Biochemist: How does our starting design, a 73-residue minibinder, sit on its target, a polymerase nucleotidyl transferase domain-containing protein from Actinomycetes?

Target: MHEVVESKRHEVELLCRELSVRRLDVFGSAVGDAFDAESSDLDVLVEFGEAAGVDYFDHYFSLKEGLERIFGRSVDVVTVSSIKNPYFKKDVMRTREALYAA

Starting design: SRAERLAENGEFQIDRLARVLDLVRAGRSREEVRAEGDRILEETARAFPELAEGEFHESTVAAFRREVEKALQ

Folding the sequences together gives this model.
Amino acid sequence: MHEVVESKRHEVELLCRELSVRRLDVFGSAVGDAFDAESSDLDVLVEFGEAAGVDYFDHYFSLKEGLERIFGRSVDVVTVSSIKNPYFKKDVMRTREALYAA
Amino acid sequence: SRAERLAENGEFQIDRLARVLDLVRAGRSREEVRAEGDRILEETARAFPELAEGEFHESTVAAFRREVEKALQ
């Protein structure tokens, strides 16, 4: 996991607790050698807990905006249930590294 | 379960918000963008009829419309 991401772990944990996140992982370039600290978007995989319930839509955008503020860059937030491509899903699950787990 | 349907409802709208953002990027009018948002709300109500009424529905519609307005800023 790139240092730019790891250095913000505590701030991410506080945000995730506030928004009923069950698990948040990074994947893609941020876990490999391809991450460019100046230009790379951050890819995250999220699973919300059942407590998010009625606030799911708001929590999704609050998480996205909060992460963008924390990291100072665009963040692509992917929910586990939104992944339809089984090859992409398999690759994401193989390469993900946890930032937060409740 | 109800929790799963609530999450699917939210994801349905998240996925479709891309259509609104595409219209904004194409320079379409504010009225055209809002009309697309309203079509998405109608589609959501049709896909999740058991959730399309009451306080939850009103809150979700308001939240979705808030994101459409943010895109127009």
């Amino acid at each position: 996991m790139h240092e730019v991401v790891e250095s913000k772990r505590h701030e991410v944990e506080l945000l995730c607790r506030e928004l009923s996140v069950r698990r948040l992982d990074v994947f893609g370039s941020a876990v490999g050698d391809a991450f460019d600290a100046e230009s790379s978007d951050l890819d995250v995989l999220v699973e919300f807990g059942e407590a998010a319930g009625v606030d799911y839509f708001d929590h999704y955008f609050s998480l996205k905006e909060g992460l963008e503020r924390i990291f100072g860059r665009s963040v692509d937030v992917v929910t586990v249930s939104s992944i339809k491509n089984p090859y992409f899903k398999k690759d994401v699950m193989r390469t993900r590294e946890a930032l937060y787990a409740a | 379960s109800r929790a799963e349907r609530l999450a699917e409802n939210g994801e349905f709208q998240i996925d479709r918000l891309a259509r609104v953002l595409d219209l904004v990027r194409a320079g379409r009018s504010r009225e055209e963008v809002r009309a697309e948002g309203d079509r998405i709300l109608e589609e959501t109500a049709r896909a999740f009829p058991e959730l399309a009424e009451g306080e939850f529905h009103e809150s979700t519609v308001a939240a979705f419309r808030r994101e459409v307005e943010k895109a127009l800023q």

Structural biologist: All structures and binding effects here are computed predictions, not laboratory measurements. Binder helices 1 and 3 lie against a largely helical patch bearing the target's aromatic Y56, F57 and F61, flanked by its acidic D58 and E65. This is our first working design.

Biochemist: Is E11S+I14Y+A63I an upgrade for binding?

Structural biologist: No, it's a large predicted downgrade. Originally, binder E11 hydrogen-bonds to target Y56, T79 and S81, while binder I14 and A63 both touch target F57. The variant has no reliable placement, and I can't single out one change.

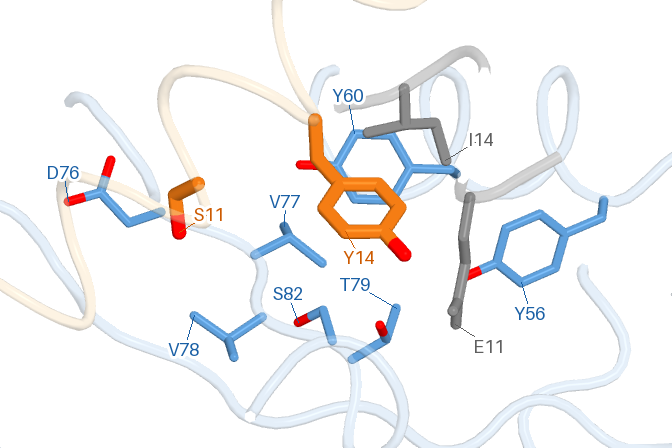
I14Y and E11S near target Y56, Y60 and T79, with old side chains gray, new ones orange and target residues blue. In every panel, a dashed line is a polar contact in that particular model; the text goes by what most predictions agree on, which may be fewer bonds.

Biochemist: Any binding penalty from I14F?

Structural biologist: Yes, a large one is predicted. Binder I14 nestles among target Y56, F57 and Y60. The new pose is uncertain, but a rigid ring is probably too bulky for that space.

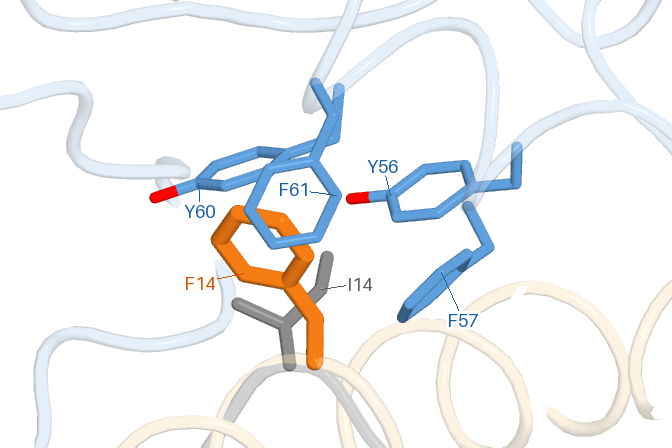
I14F laid onto the working design's pose, beside target Y56, F57 and Y60.

Biochemist: Your verdict on E11I+F64L+K70Y: help, hindrance or neither?

Structural biologist: A hindrance to predicted binding. It removes binder E11's hydrogen-bonding group, binder F64's ring against target F57, and binder K70's salt bridge to target E65. Any of these could matter, and no dependable pose shows what replaces them.

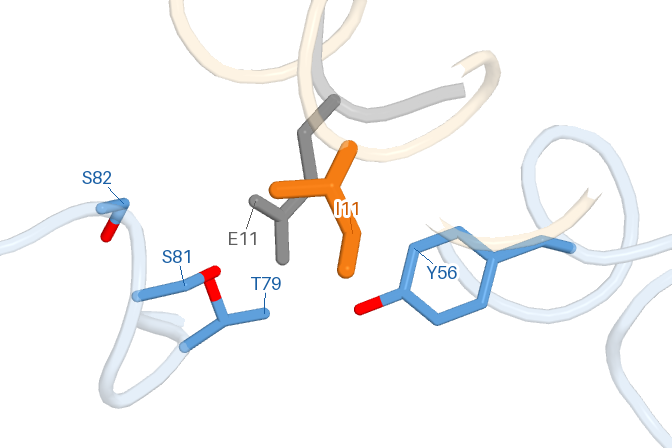
E11I beside target Y56, T79 and S81.

Biochemist: Can A3E+F64W+E67D out-bind the working design?

Structural biologist: No, it's predicted to fall far short. Binder A3 touches target E50, so glutamate there might be repelled. The other changes enlarge one neighbor of target F57 and shorten another. With the placement unresolved, the cause stays open.

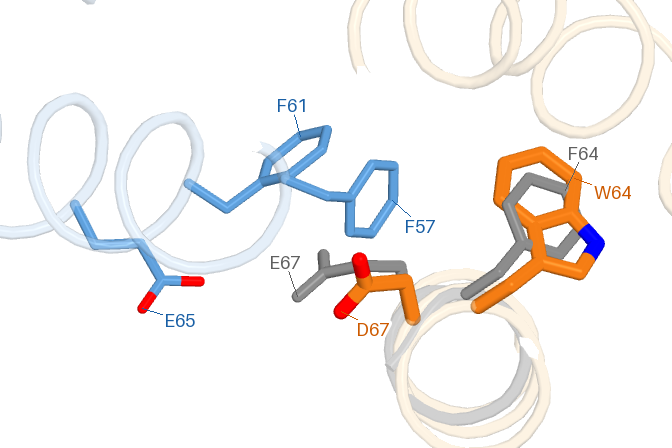
E67D and F64W laid onto the working design's pose, near target F57, F61 and E65.

Biochemist: If we make E11R+F64Y+E67K, do we lose affinity?

Structural biologist: Yes, predicted affinity falls. The binder's charges reverse beside target T79 and E65, and its ring on target F57 gains a hydroxyl. The new contacts are uncertain, and the effects can't be separated.

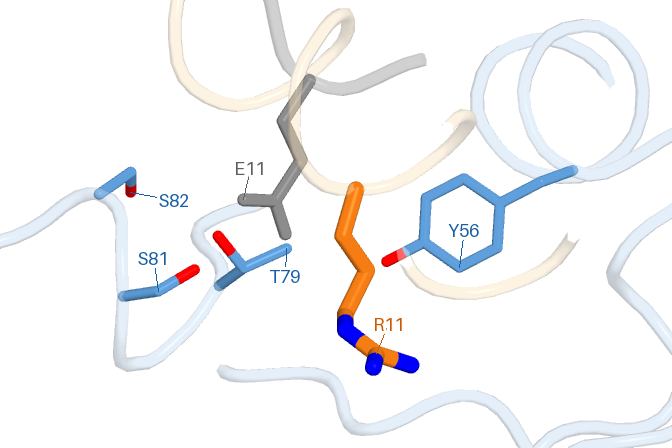
E11R near target Y56, T79 and S81.

Biochemist: Is A63V alone an upgrade?

Structural biologist: No, it's a predicted downgrade. Binder A63 rests against target F57. Valine branches close to the backbone, which may crowd that contact or strain helix 3, though there's no trustworthy pose to check.

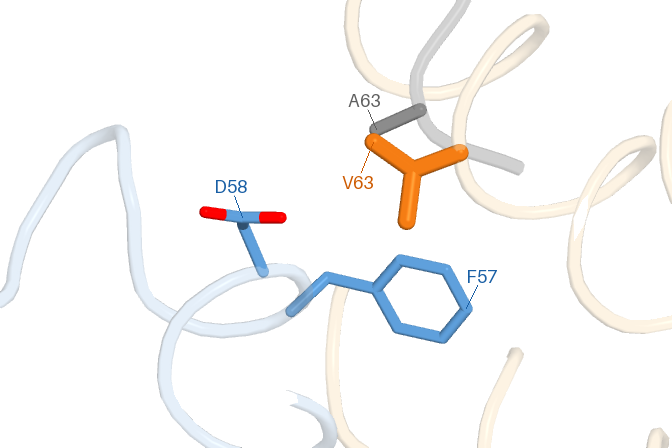
A63V beside target F57 and D58.

Biochemist: Any penalty from E11M+Q13V+A63L?

Structural biologist: Yes, modelled binding weakens. Methionine can't reproduce binder E11's hydrogen bonds, and binder Q13 and A63 both contact target F57 before the change. The variant doesn't settle convincingly, so I can't apportion blame.

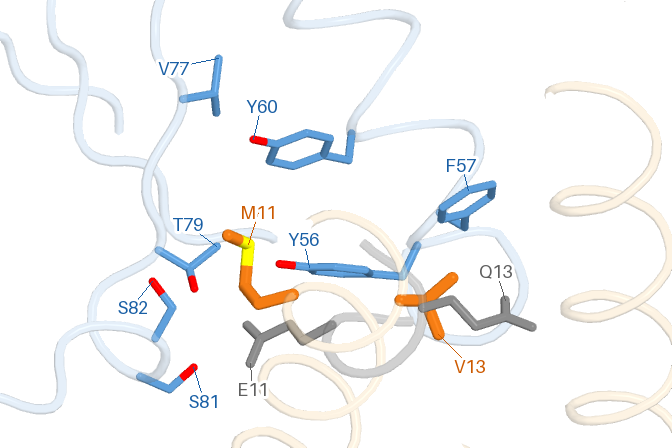
E11M and Q13V near target Y56, F57 and T79.

Biochemist: Does E67R help, hinder or do neither?

Structural biologist: It helps predicted binding and joins the working design. Binder E67 lies against target F57 and F61, but close to the like charge of target E65. Arginine keeps both aromatic contacts and forms a salt bridge with that glutamate, probably turning repulsion into attraction.

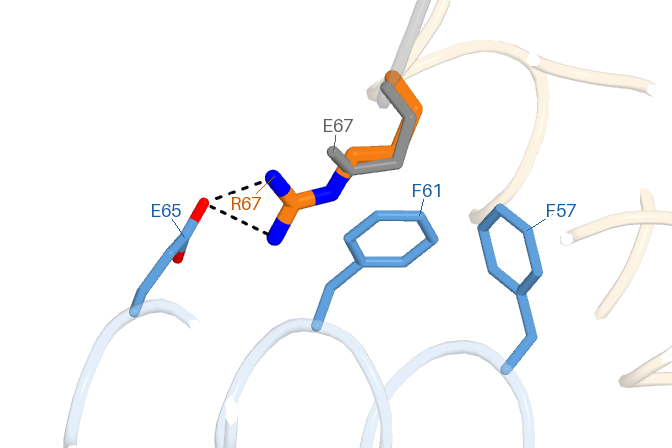
E67R beside target F57, F61 and E65.

Biochemist: Can E11L out-bind this new working design?

Structural biologist: No, it falls short in the prediction. Leucine still touches target Y56 but loses the hydrogen bonds to target Y56, T79 and S81. That suggests these hydroxyl-bearing residues want a hydrogen-bond acceptor as well as packing.

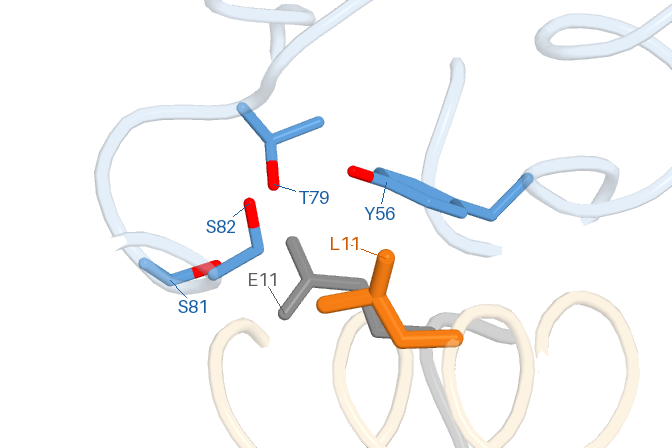
E11L next to target Y56, T79 and S81.

Biochemist: Do we lose affinity with R67P?

Structural biologist: Yes, computed affinity falls sharply. Proline gives up the salt bridge to target E65 and the long chain lying on target F57 and F61. It may also kink helix 3, though no clear pose emerges.

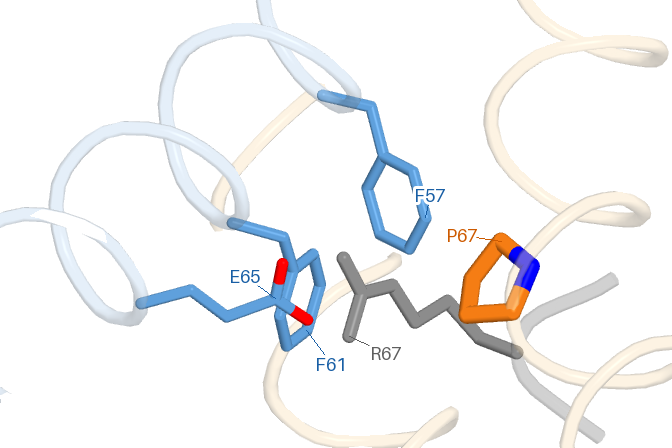
R67P near target F57, F61 and E65.

Biochemist: Is F56D on the binder an upgrade?

Structural biologist: Yes, a large predicted upgrade, and we carry it forward. Both side chains touch V54 in a target loop, and binder S59 now touches it too. That hardly explains so large a gain; perhaps shedding the bulky ring lets helix 3 sit better.

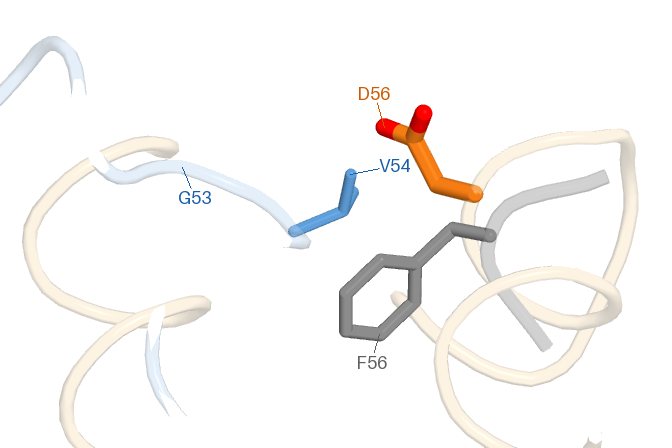
F56D beside target G53 and V54.

Biochemist: Does A7W+A63F+R67N carry a binding penalty?

Structural biologist: Yes, a heavy one is expected. Large rings replace binder alanines facing target Y56 and F57, and asparagine can't keep the salt bridge to target E65. Crowding and lost charge are both plausible, but the binder's position is unclear.

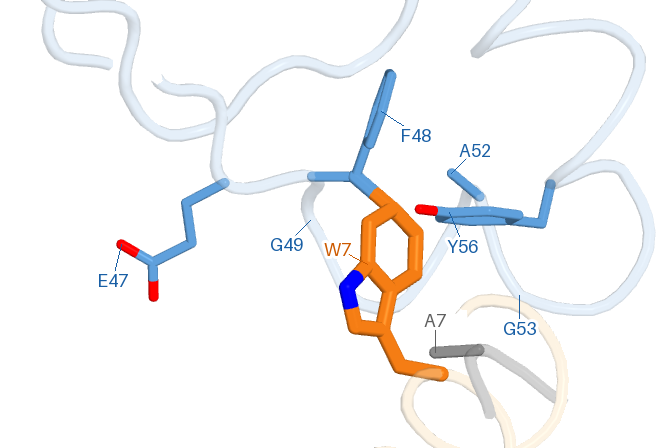
A7W near target F48, G53 and Y56.

Biochemist: And your verdict on A63L by itself?

Structural biologist: Neither help nor hindrance in the prediction, so the working design stays. Binder A63 now only grazes target F57 and D58. Leucine packs against target D58, while binder R67 gains a salt bridge to that residue and a hydrogen bond to target S62. The extra contacts bring no clear benefit.

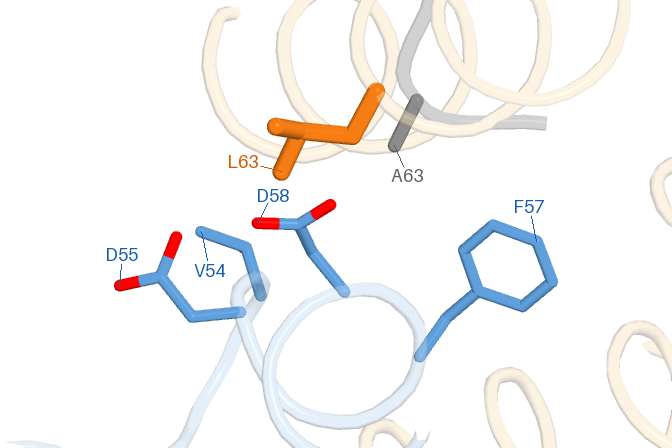
A63L beside target D55, F57 and D58.

Biochemist: Can I14Y alone out-bind the working design?

Structural biologist: No, its predicted binding falls far short. No credible pose replaces isoleucine's fit among target Y56, F57 and Y60. As with phenylalanine, I infer too little room for a ring.

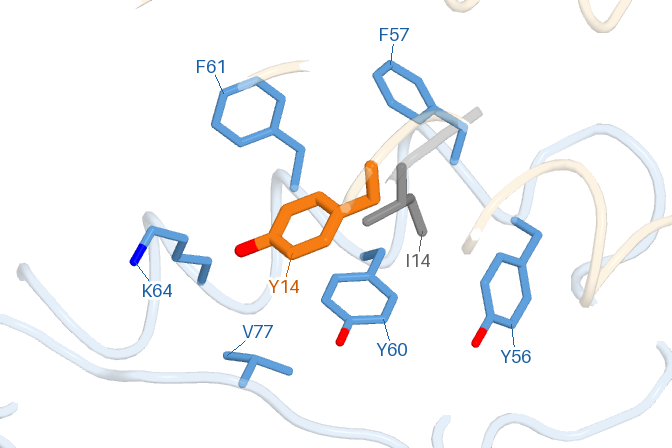
I14Y among target Y56, F57 and Y60.

Biochemist: If we make L17F+T60Y+A63L, do we lose affinity?

Structural biologist: No, we're predicted to gain it, and all three enter the working design. Binder L17 touches target F61, whereas phenylalanine also reaches target F57, extending the aromatic packing. Binder Y60 only brushes target V54, where threonine makes fuller contact. Binder L63 meets target D55 and D58, and binder R67 adds a salt bridge to target D58, plus hydrogen bonds to its backbone and to target S62. Since A63L alone is neutral, the gain probably needs at least one of the other changes.

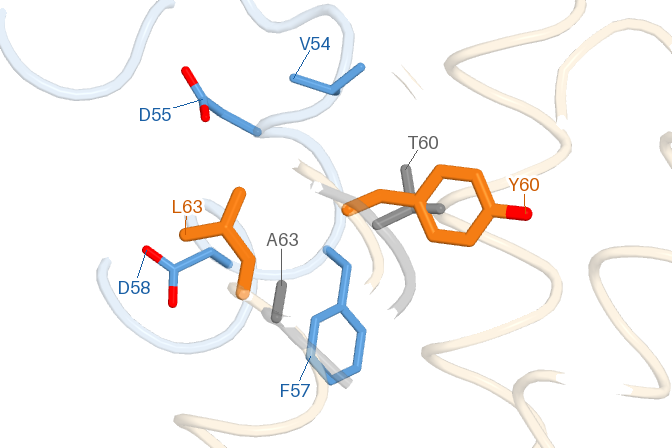
A63L and T60Y near target V54, D55 and D58.

Biochemist: Is L6S an upgrade on that?

Structural biologist: No, it's a modelled downgrade. Binder L6 covers G53 and V54 in the target loop, while serine reaches only the glycine. Losing that hydrophobic contact with the valine is the likely cost.

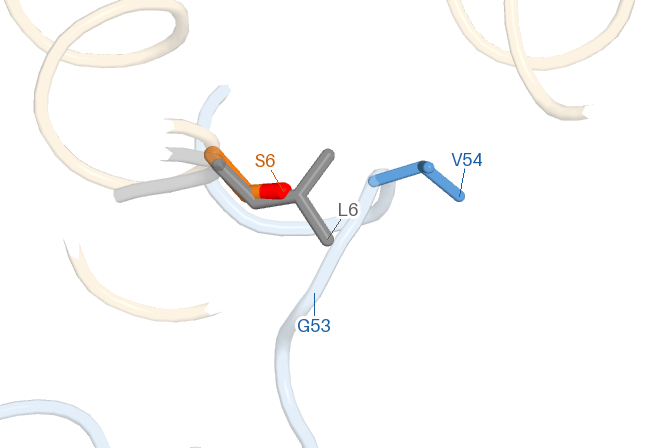
L6S beside target G53 and V54.

Biochemist: Any penalty from F17Y?

Structural biologist: None predicted, and no bonus either, so binder F17 stays. Either ring contacts target F57 and F61, suggesting the hydroxyl adds little. Binder L6 also slips off target V54 without evident cost, so that contact may not fully explain the L6S result.

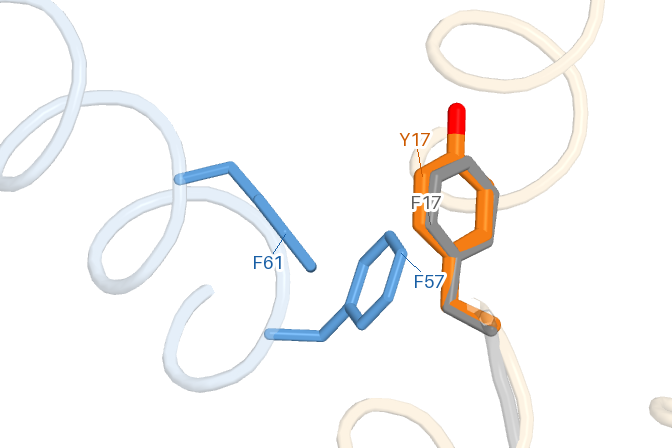
F17Y against target F57 and F61.

Biochemist: Which design comes out best overall?

Structural biologist: The one carrying L17F+F56D+T60Y+A63L+E67R, which is predicted to bind far better than the start.

Its sequence is: SRAERLAENGEFQIDRFARVLDLVRAGRSREEVRAEGDRILEETARAFPELAEGEDHESYVALFRRRVEKALQ

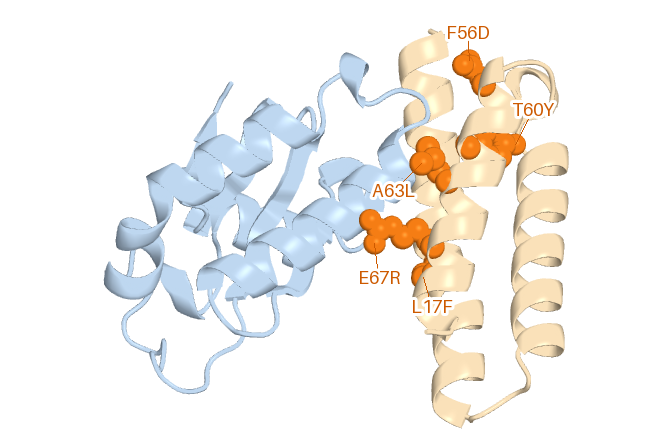
The whole final complex, with the target pale blue, the binder pale orange and side chains differing from the start as orange spheres.

Biochemist: So what does this target want from a binder?

Structural biologist: The predictions favor a fitted hydrophobic center with matched polar edges. On the target's aromatic patch, that means binder isoleucine at 14 and phenylalanine or tyrosine at 17, with binder A7, Q13 and F64 alongside. At the edges, they favor binder E11 for hydrogen bonds to target Y56 and T79, and binder R67 for target D58 and E65, with binder K70 also pairing with the latter. By the target loop, they favor binder leucine at 6 and aspartate over phenylalanine at 56.

On the binder, they argue against rings at 14, a hydrophobic residue at 11, serine at 6, and an acid or proline at 67. Binder position 63 accepts alanine or, in the later designs, leucine, while valine fares worse in the starting design.